Client: The target is an FAD-dependent oxidoreductase from Bacillaceae, possibly a single domain: MGLRFERTAGSKRFSVEGKKVTVQIDEQVFHANALIVTAGAWSKDLREMLGLELPLTPTRKTFAWFDADEALYNDTKFPAFAFETKQGIYYGFPSIEGAGLKVGRHDGGVPINPDSTIEKFGGMPDDQADLVQFLNQYIPKVGELNYGKTCMYTVTPDEKFIIDLHPKHENVAIATGFSGHGFKFSSAVGQALSNLISLGKHDIDLSPFSIQRFHK

The starting design is a 93-residue minibinder: MEDHEREFRELMEEIEEQFPEFFRIMRELERKWRGRGMDDEYEFLISEFLELIEAVRELDGMDEEQRRAIMRALREALRELQREAREMARRLR

Predicted complex (target, then binder):
């Protein structure tokens, strides 16, 4: 029997003895043969509960809307987009109902303290300039900024997922690094991790997503 | 560099053809809720979608059996994102 542990409030403790996992959530105790942890916002809990220090960093990201020539960039004529450039990955949408062309930066961003207020768009010197530089190179005839916004992601150093087994406990699997807002893994990803655990030494090579890719 | 941009575009086109419902839902969300205080949840869906696309690119070089198993998991994750997007659209009507 496997225990799936996604998102909870309250105090959490766990222990692993051989092939048995014990999890305590507040006053309740659960027993299982395997544990799957899908924790997007649990970096402190991962350290305390699992003895892992994963390199997860809260990061401020930006997006904004710009005036646009409706004849070119109306949503009946121009598609949603994602561009991988030398500077980074930019995404956006055409002008929908005259609202202007939307563009955001997917990668990069500014590390922040998760307990502090996120600086509003325009409060950092590069907020507008980065998006305007992209537009000037790749999406011509886009006008002035209407308004911009920010949000917070939690990212790994290479901005890719971690999907792996716990380095000390073969019956504990970890899936994290998904933007940090409480990873919403489907049962299908959970099932893939369960298969990994059931096989012991599984047939699936997860090295691109391994915890070990950040060592050495 | 040009090879990376071409590969990314080709992958985006392939996924767009395989998952047209997801893109339709994302446009509907952008239309209805731009600037209405749901920006964080909506941007989170976009970010997870882009992260899944990038994860698919990491399958190059794996043997075929391993690639198929991981692709199944990534497809199911994308379907879960689609269900979340539909639920979000329904809650705010």
């Amino acid at each position: 029997m496997g225990l799936r542990f996604e998102r909870t409030a309250g105090s959490k403790r766990f222990s692993v003895e051989g092939k048995k996992v014990t999890v305590q959530i507040d006053e309740q105790v659960f027993h299982a043969n395997a544990l799957i942890v899908t924790a997007g916002a649990w970096s402190k809990d991962l350290r305390e509960m699992l003895g892992l220090e994963l390199p997860l960093t809260p990061t401020r990201k930006t997006f904004a809307w710009f005036d646009a020539d409706e004849a070119l960039y109306n949503d009946t004529k121009f598609p949603a987009f994602a561009f991988e450039t030398k500077q980074g990955i930019y995404y956006g949408f055409p002008s929908i109902e005259g609202a202007g062309l939307k563009v955001g930066r997917h990668d990069g961003g500014v590390p922040i303290n998760p307990d502090s207020t996120i600086e509003k768009f325009g409060g950092m010197p590069d907020d507008q300039a980065d998006l305007v530089q992209f537009l000037n190179q790749y999406i011509p005839k886009v006008g002035e900024l209407n308004y911009g916004k920010t949000c917070m992601y939690t990212v790994t150093p290479d901005e890719k997922f971690i999907i792996d087994l716990h380095p000390k406990h073969e019956n504990v699997a970890i899936a994290t690094g998904f933007s940090g807002h409480g990873f919403k893994f489907s049962s299908a990803v959970g099932q893939a991790l369960s298969n990994l655990i059931s096989l012991g030494k599984h047939d699936i090579d997860l090295s691109p997503f391994s915890i070990q890719r950040f060592h050495k | 560099m040009e090879d990376h941009e071409r590969e990314f575009r080709e992958l985006m086109e392939e996924i767009e053809e395989q998952f047209p419902e997801f893109f339709r839902i994302m446009r509907e969300l952008e239309r209805k809720w731009r600037g209405r205080g749901m920006d964080d949840e909506y941007e989170f869906l976009i970010s997870e979608f882009l992260e899944l696309i990038e994860a698919v690119r990491e399958l190059d070089g794996m043997d075929e059996e391993q690639r198929r198993a991981i692709m199944r998991a990534l497809r199911e994750a994308l379907r879960e994102l689609q269900r979340e997007a539909r639920e979000m659209a329904r809650r705010l009507r």

What is the site like?

Consultant: Binder helix 3 runs across the target's Phe63, Tyr91, His106, Tyr153 and Phe161. Helix 2 covers target Trp65 and Phe93, helix 1 meets Ala82 and Glu84, and helix 4 reaches Lys184 and Val189. All structures and outcomes here are computed predictions, plausible but unconfirmed by measurement. Each mutant is compared with the reference, the best design so far.

Client: Binder Arg57, in helix 3, forms a salt bridge with target Glu84. Which way does R57E move binding?

Consultant: Downward: predicted binding deteriorates. The mutant has no reliable placement, but the likely cause is an attraction turned into repulsion between two acids.

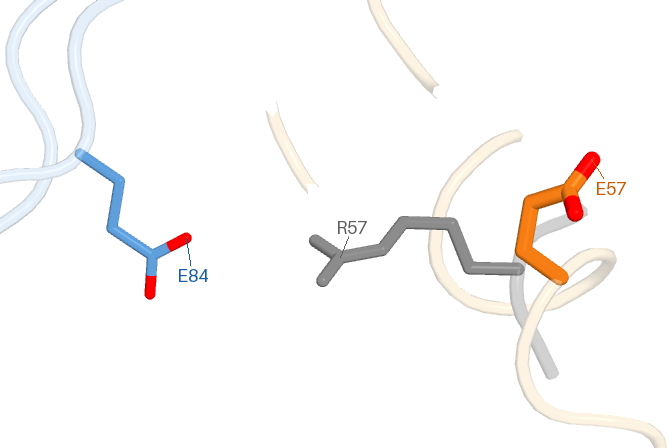
R57E beside target Glu84, with the old side chain gray, the new one orange and the target blue. Throughout, dashed lines are the polar contacts of just the one model drawn; the description keeps to bonds found in a majority of the models.

Client: Ser47, also in helix 3, touches target Tyr153 and hydrogen-bonds to Ser179. Suppose S47F is present. Is the binder poorer?

Consultant: Yes, it is predicted to be poorer, and its position becomes uncertain. This spot may need a side chain that can hydrogen-bond, which phenylalanine cannot.

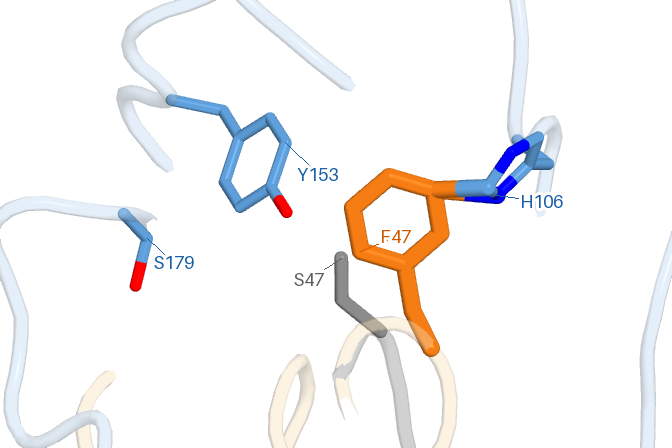
S47F with target His106, Tyr153 and Ser179.

Client: Binder Glu48, next along, only grazes target Phe178, Ser179 and Phe183. Does E48S bind less well than the reference?

Consultant: No, it is predicted to bind better, and becomes the reference. Ser48 merely brushes target Phe185, while helix 4 gains contacts with Phe185, Ala188 and Val189, and helix 3 loses some packing. The benefit may come from removing an unpaired charge beside aromatic rings.

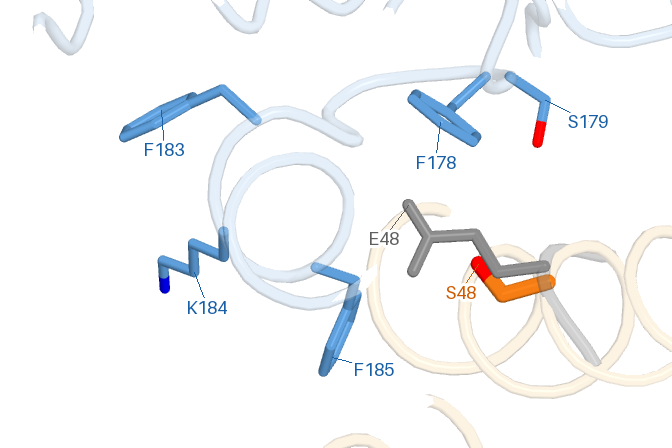
E48S with target Phe178, Ser179, Phe183 and Phe185.

Client: Leu52, in helix 3, rests against target Phe161 and Val189. Would L52N make the binder better?

Consultant: Probably not; the prediction looks worse. Asn52 touches target Phe161 and Phe185 but leaves Val189, and helix 4 loses contacts nearby. A polar amide probably suits this greasy patch poorly.

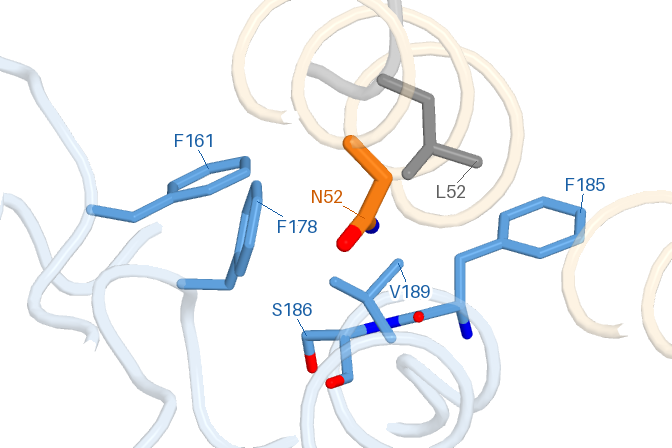
L52N with target Phe161, Phe185 and Val189.

Client: Binder Arg34, in a loop, touches target Trp65 and Ala99 and hydrogen-bonds to Tyr147. Glu80, in helix 4, touches target Ala188. Do R34K and E80D together do anything to binding?

Consultant: Yes, they greatly weaken predicted binding, leaving no dependable bound arrangement. Lysine offers fewer hydrogen bonds than arginine, and aspartate has less reach than glutamate; either could matter.

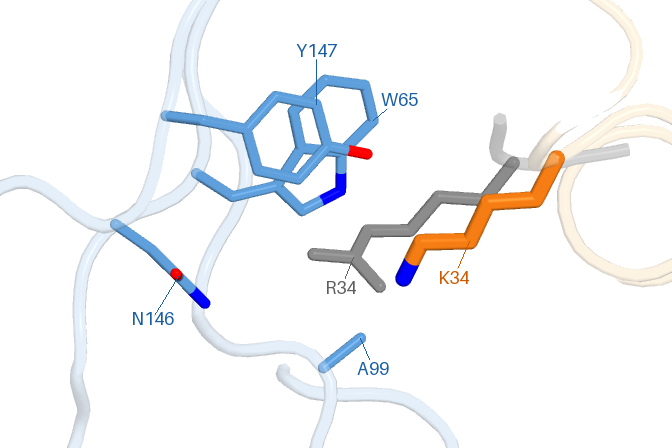
R34K, laid onto the earlier design's pose, with target Trp65, Ala99 and Tyr147.

Client: The binder's own Glu84, in helix 4, lies against target Phe185. Is E84Q a gain or a loss?

Consultant: Seemingly a large loss in computed binding. Gln84 hydrogen-bonds to the backbone of target Lys184 and Phe185, so its contacts don't explain the drop. Perhaps the negative charge near Lys184 matters.

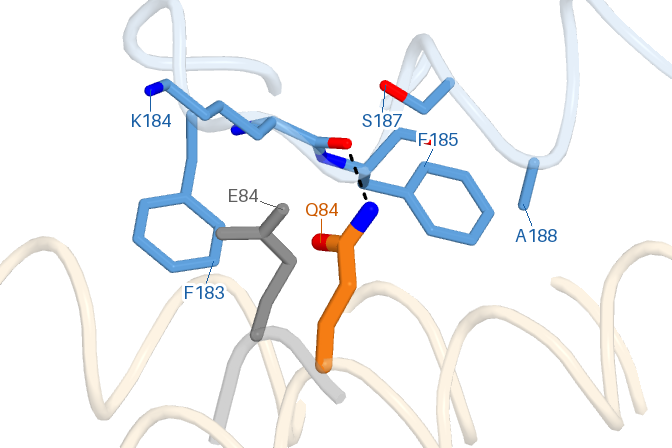
Binder E84Q with target Lys184 and Phe185.

Client: Back to binder Arg34, which meets target Trp65, Ala99 and Tyr147. In which direction does R34I alone take binding?

Consultant: Sharply downward, as modelled, with no trustworthy placement. A short, branched hydrocarbon presumably cannot replace arginine's reach and polar tip.

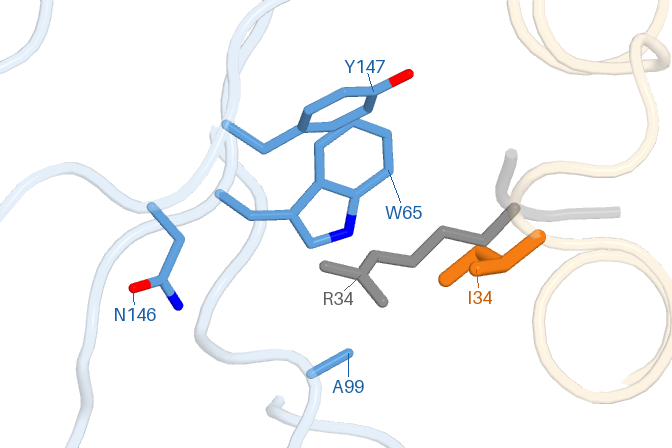
R34I with target Trp65, Ala99 and Tyr147.

Client: Glu16, in helix 1, hardly reaches target Ala80. Suppose it carries E16K. Does the binder become poorer?

Consultant: Yes, much poorer by prediction, and no clear complex emerges. So faint a contact doesn't explain that, though reversing a charge could disturb longer-range electrostatics or the binder's own helices.

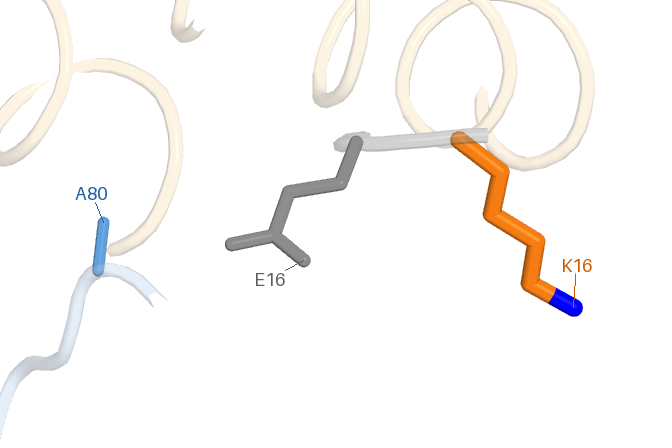
E16K with target Ala80.

Client: Binder Ser47 still meets target Tyr153 and Ser179. Does S47H bind less well than the reference?

Consultant: No, it is expected to bind better, and joins E48S in the reference. His47 lies against target Lys61, Tyr91, His106 and Tyr153, and hydrogen-bonds to His106. Helix 1 also gains contacts. Given the phenylalanine result, a ring seems welcome here provided it can hydrogen-bond.

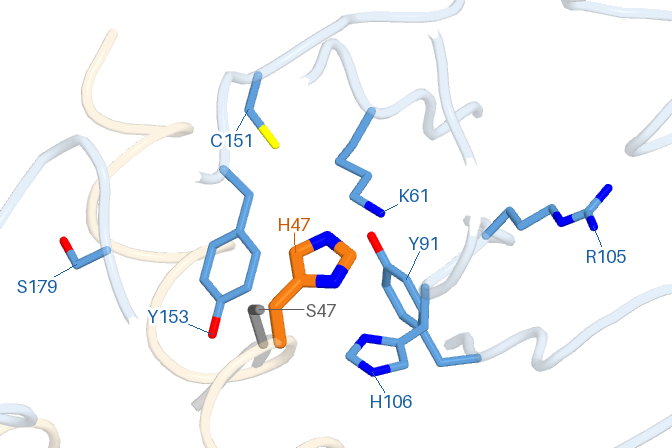
S47H with target Lys61, Tyr91, His106 and Tyr153.

Client: Met62, in a binder loop, leans on target Pro208. Would M62L make the binder better?

Consultant: Probably not; it looks worse as modelled. Leu62 keeps no consistent contact with the target, perhaps because it lacks methionine's length and flexibility.

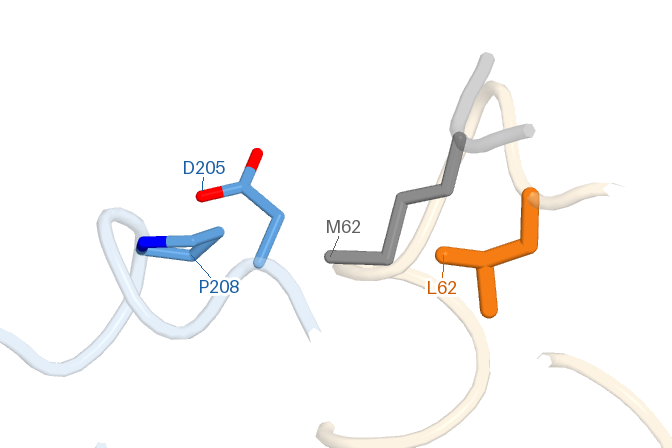
M62L with target Asp205 and Pro208.

Client: Glu30, in helix 2, touches target Phe93 and Ile96 and forms a salt bridge with Lys102. Does E30Y affect binding at all?

Consultant: Yes, it weakens predicted binding. Tyr30 hydrogen-bonds to target Trp65 and still touches Ile96 and Lys102, but the salt bridge and Phe93 contact are gone. That lysine probably prefers an acidic partner.

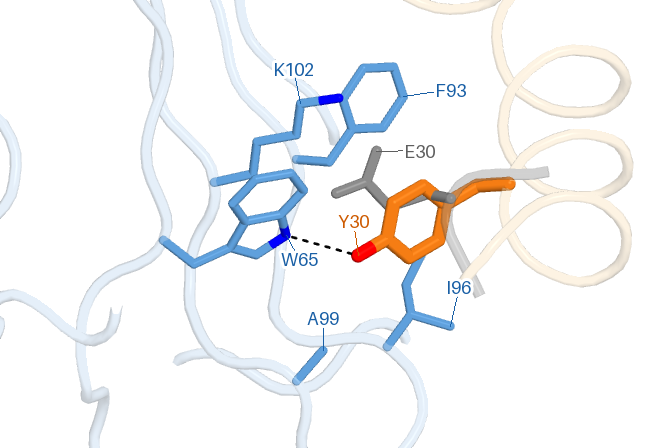
E30Y with target Trp65, Phe93, Ile96 and Lys102.

Client: Binder Leu52 now sits on target Phe161 and Phe185, and binder Glu84 on target Lys184. Is L52Q with E84Q a gain or a loss?

Consultant: Seemingly a large loss, by the prediction. Gln52 keeps only target Phe161, and Gln84 scarcely reaches the surface. E84Q is already unfavorable alone in an earlier reference, so the share due to L52Q is unclear.

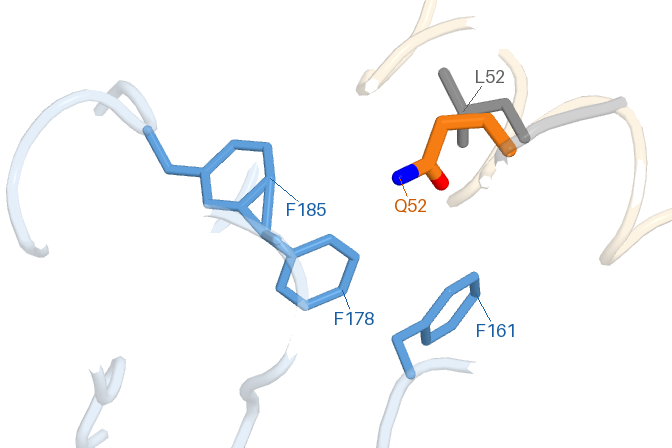
L52Q with target Phe161, Phe178 and Phe185.

Client: Binder Arg34 now pairs with target Glu97, hydrogen-bonds to the Ile96 backbone and touches Ala99. Asp40, in helix 3, skims target Thr150, Cys151 and Met152. Which way does binding go with R34M plus D40H?

Consultant: Steeply downward in the prediction. Met34 only touches target Ile96, and His40 remains at the fringe of contact. Losing arginine's polar interactions would fit the other mutants at position 34, but D40H may contribute.

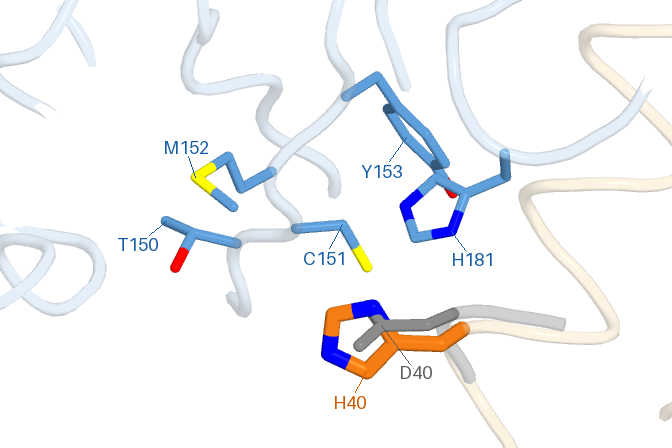
D40H with target Thr150, Cys151, Met152 and Tyr153.

Client: In helix 3, Glu51 hydrogen-bonds to target Tyr153 and touches Phe161, while binder Glu58 forms a salt bridge with target Lys160. Suppose E51S and E58D are both present. Is the binder poorer?

Consultant: No, it is predicted to be better, and both mutations enter the reference. Ser51 keeps the Phe161 contact and Asp58 keeps the salt bridge. A small, neutral residue may fit better beside the target's rings, but neither mutation is tested alone.

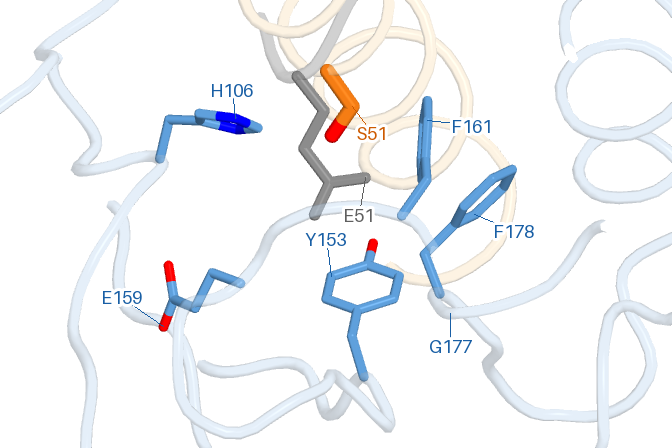
E51S with target His106, Tyr153 and Phe161.

Client: Ile46, in helix 3, nestles against target Tyr91 and Phe93. Does I46M bind less well than the reference?

Consultant: Yes, less well, as computed. Met46 touches the same rings, though binder Asp40 loses a backbone hydrogen bond to target Tyr153, and binder Phe44 leaves target Phe178. The stiffer isoleucine may seat the helix better.

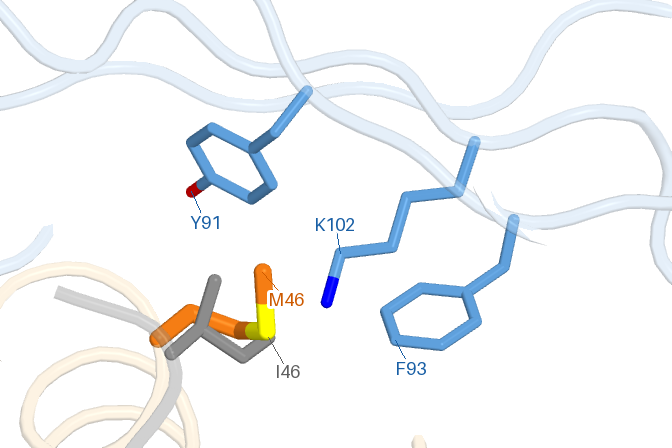
I46M with target Tyr91, Phe93 and Lys102.

Client: Ala73, in helix 4, makes only glancing contact with target Ala192 and Leu196. Would A73L make the binder better?

Consultant: Probably not; predicted binding looks unchanged, so the reference stays. Leu73 fits against target Ala192, Leu193 and Leu196, but binder Glu5 loses its hold on target Glu84, Thr85 and Lys86. The gains and losses may cancel.

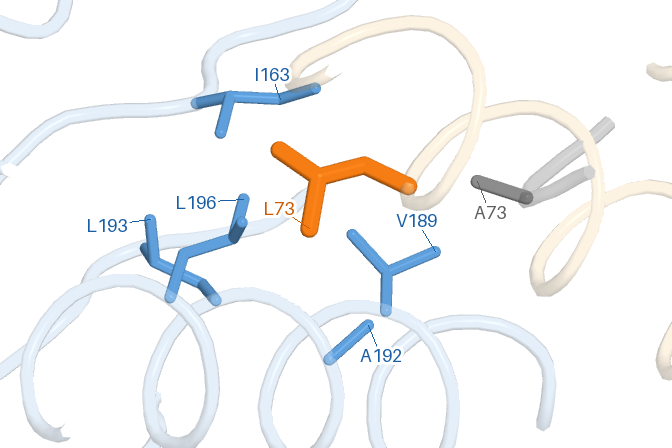
A73L with target Ala192, Leu193 and Leu196.

Client: Which design is best overall?

Consultant: The one carrying S47H, E48S, E51S and E58D. It is predicted to be far better than the start, with a confidently modelled interface: MEDHEREFRELMEEIEEQFPEFFRIMRELERKWRGRGMDDEYEFLIHSFLSLIEAVRDLDGMDEEQRRAIMRALREALRELQREAREMARRLR

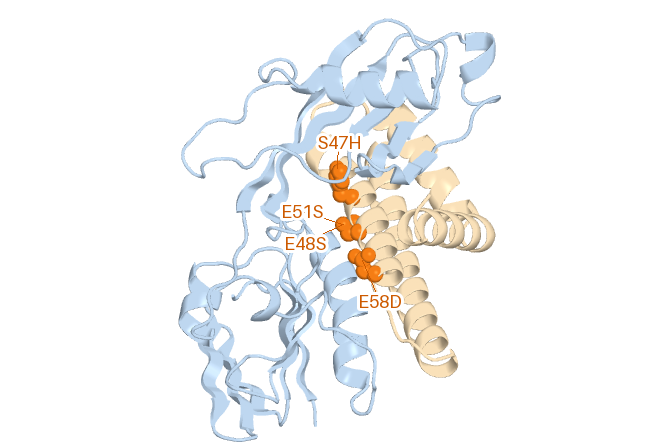
The final complex, with the target pale blue, the binder pale orange and the side chains that differ from the start as orange spheres.

Client: What does this target want from a binder?

Consultant: The predictions favor an interface built around helix 3. Binder Phe44, Ile46 and Leu52 supply hydrophobic packing, and position 47 does best with a hydrogen-bonding ring beside target His106. Small, neutral serine suits position 48, and also 51 when combined with Asp58.

Around that core, they favor matched charges: binder Glu30 and Glu43 with target Lys102, binder Arg57 with target Glu84, and binder Asp58 with target Lys160. They also favor keeping the binder's Glu16, Arg34, Met62 and Glu84.

On the binder, they argue against reversing charge at 16 or 57, removing it at 30, 34 or 84, and placing phenylalanine at 47, methionine at 46 or a polar amide at 52. Extra contacts, as with E84Q and A73L, do not by themselves improve predicted binding.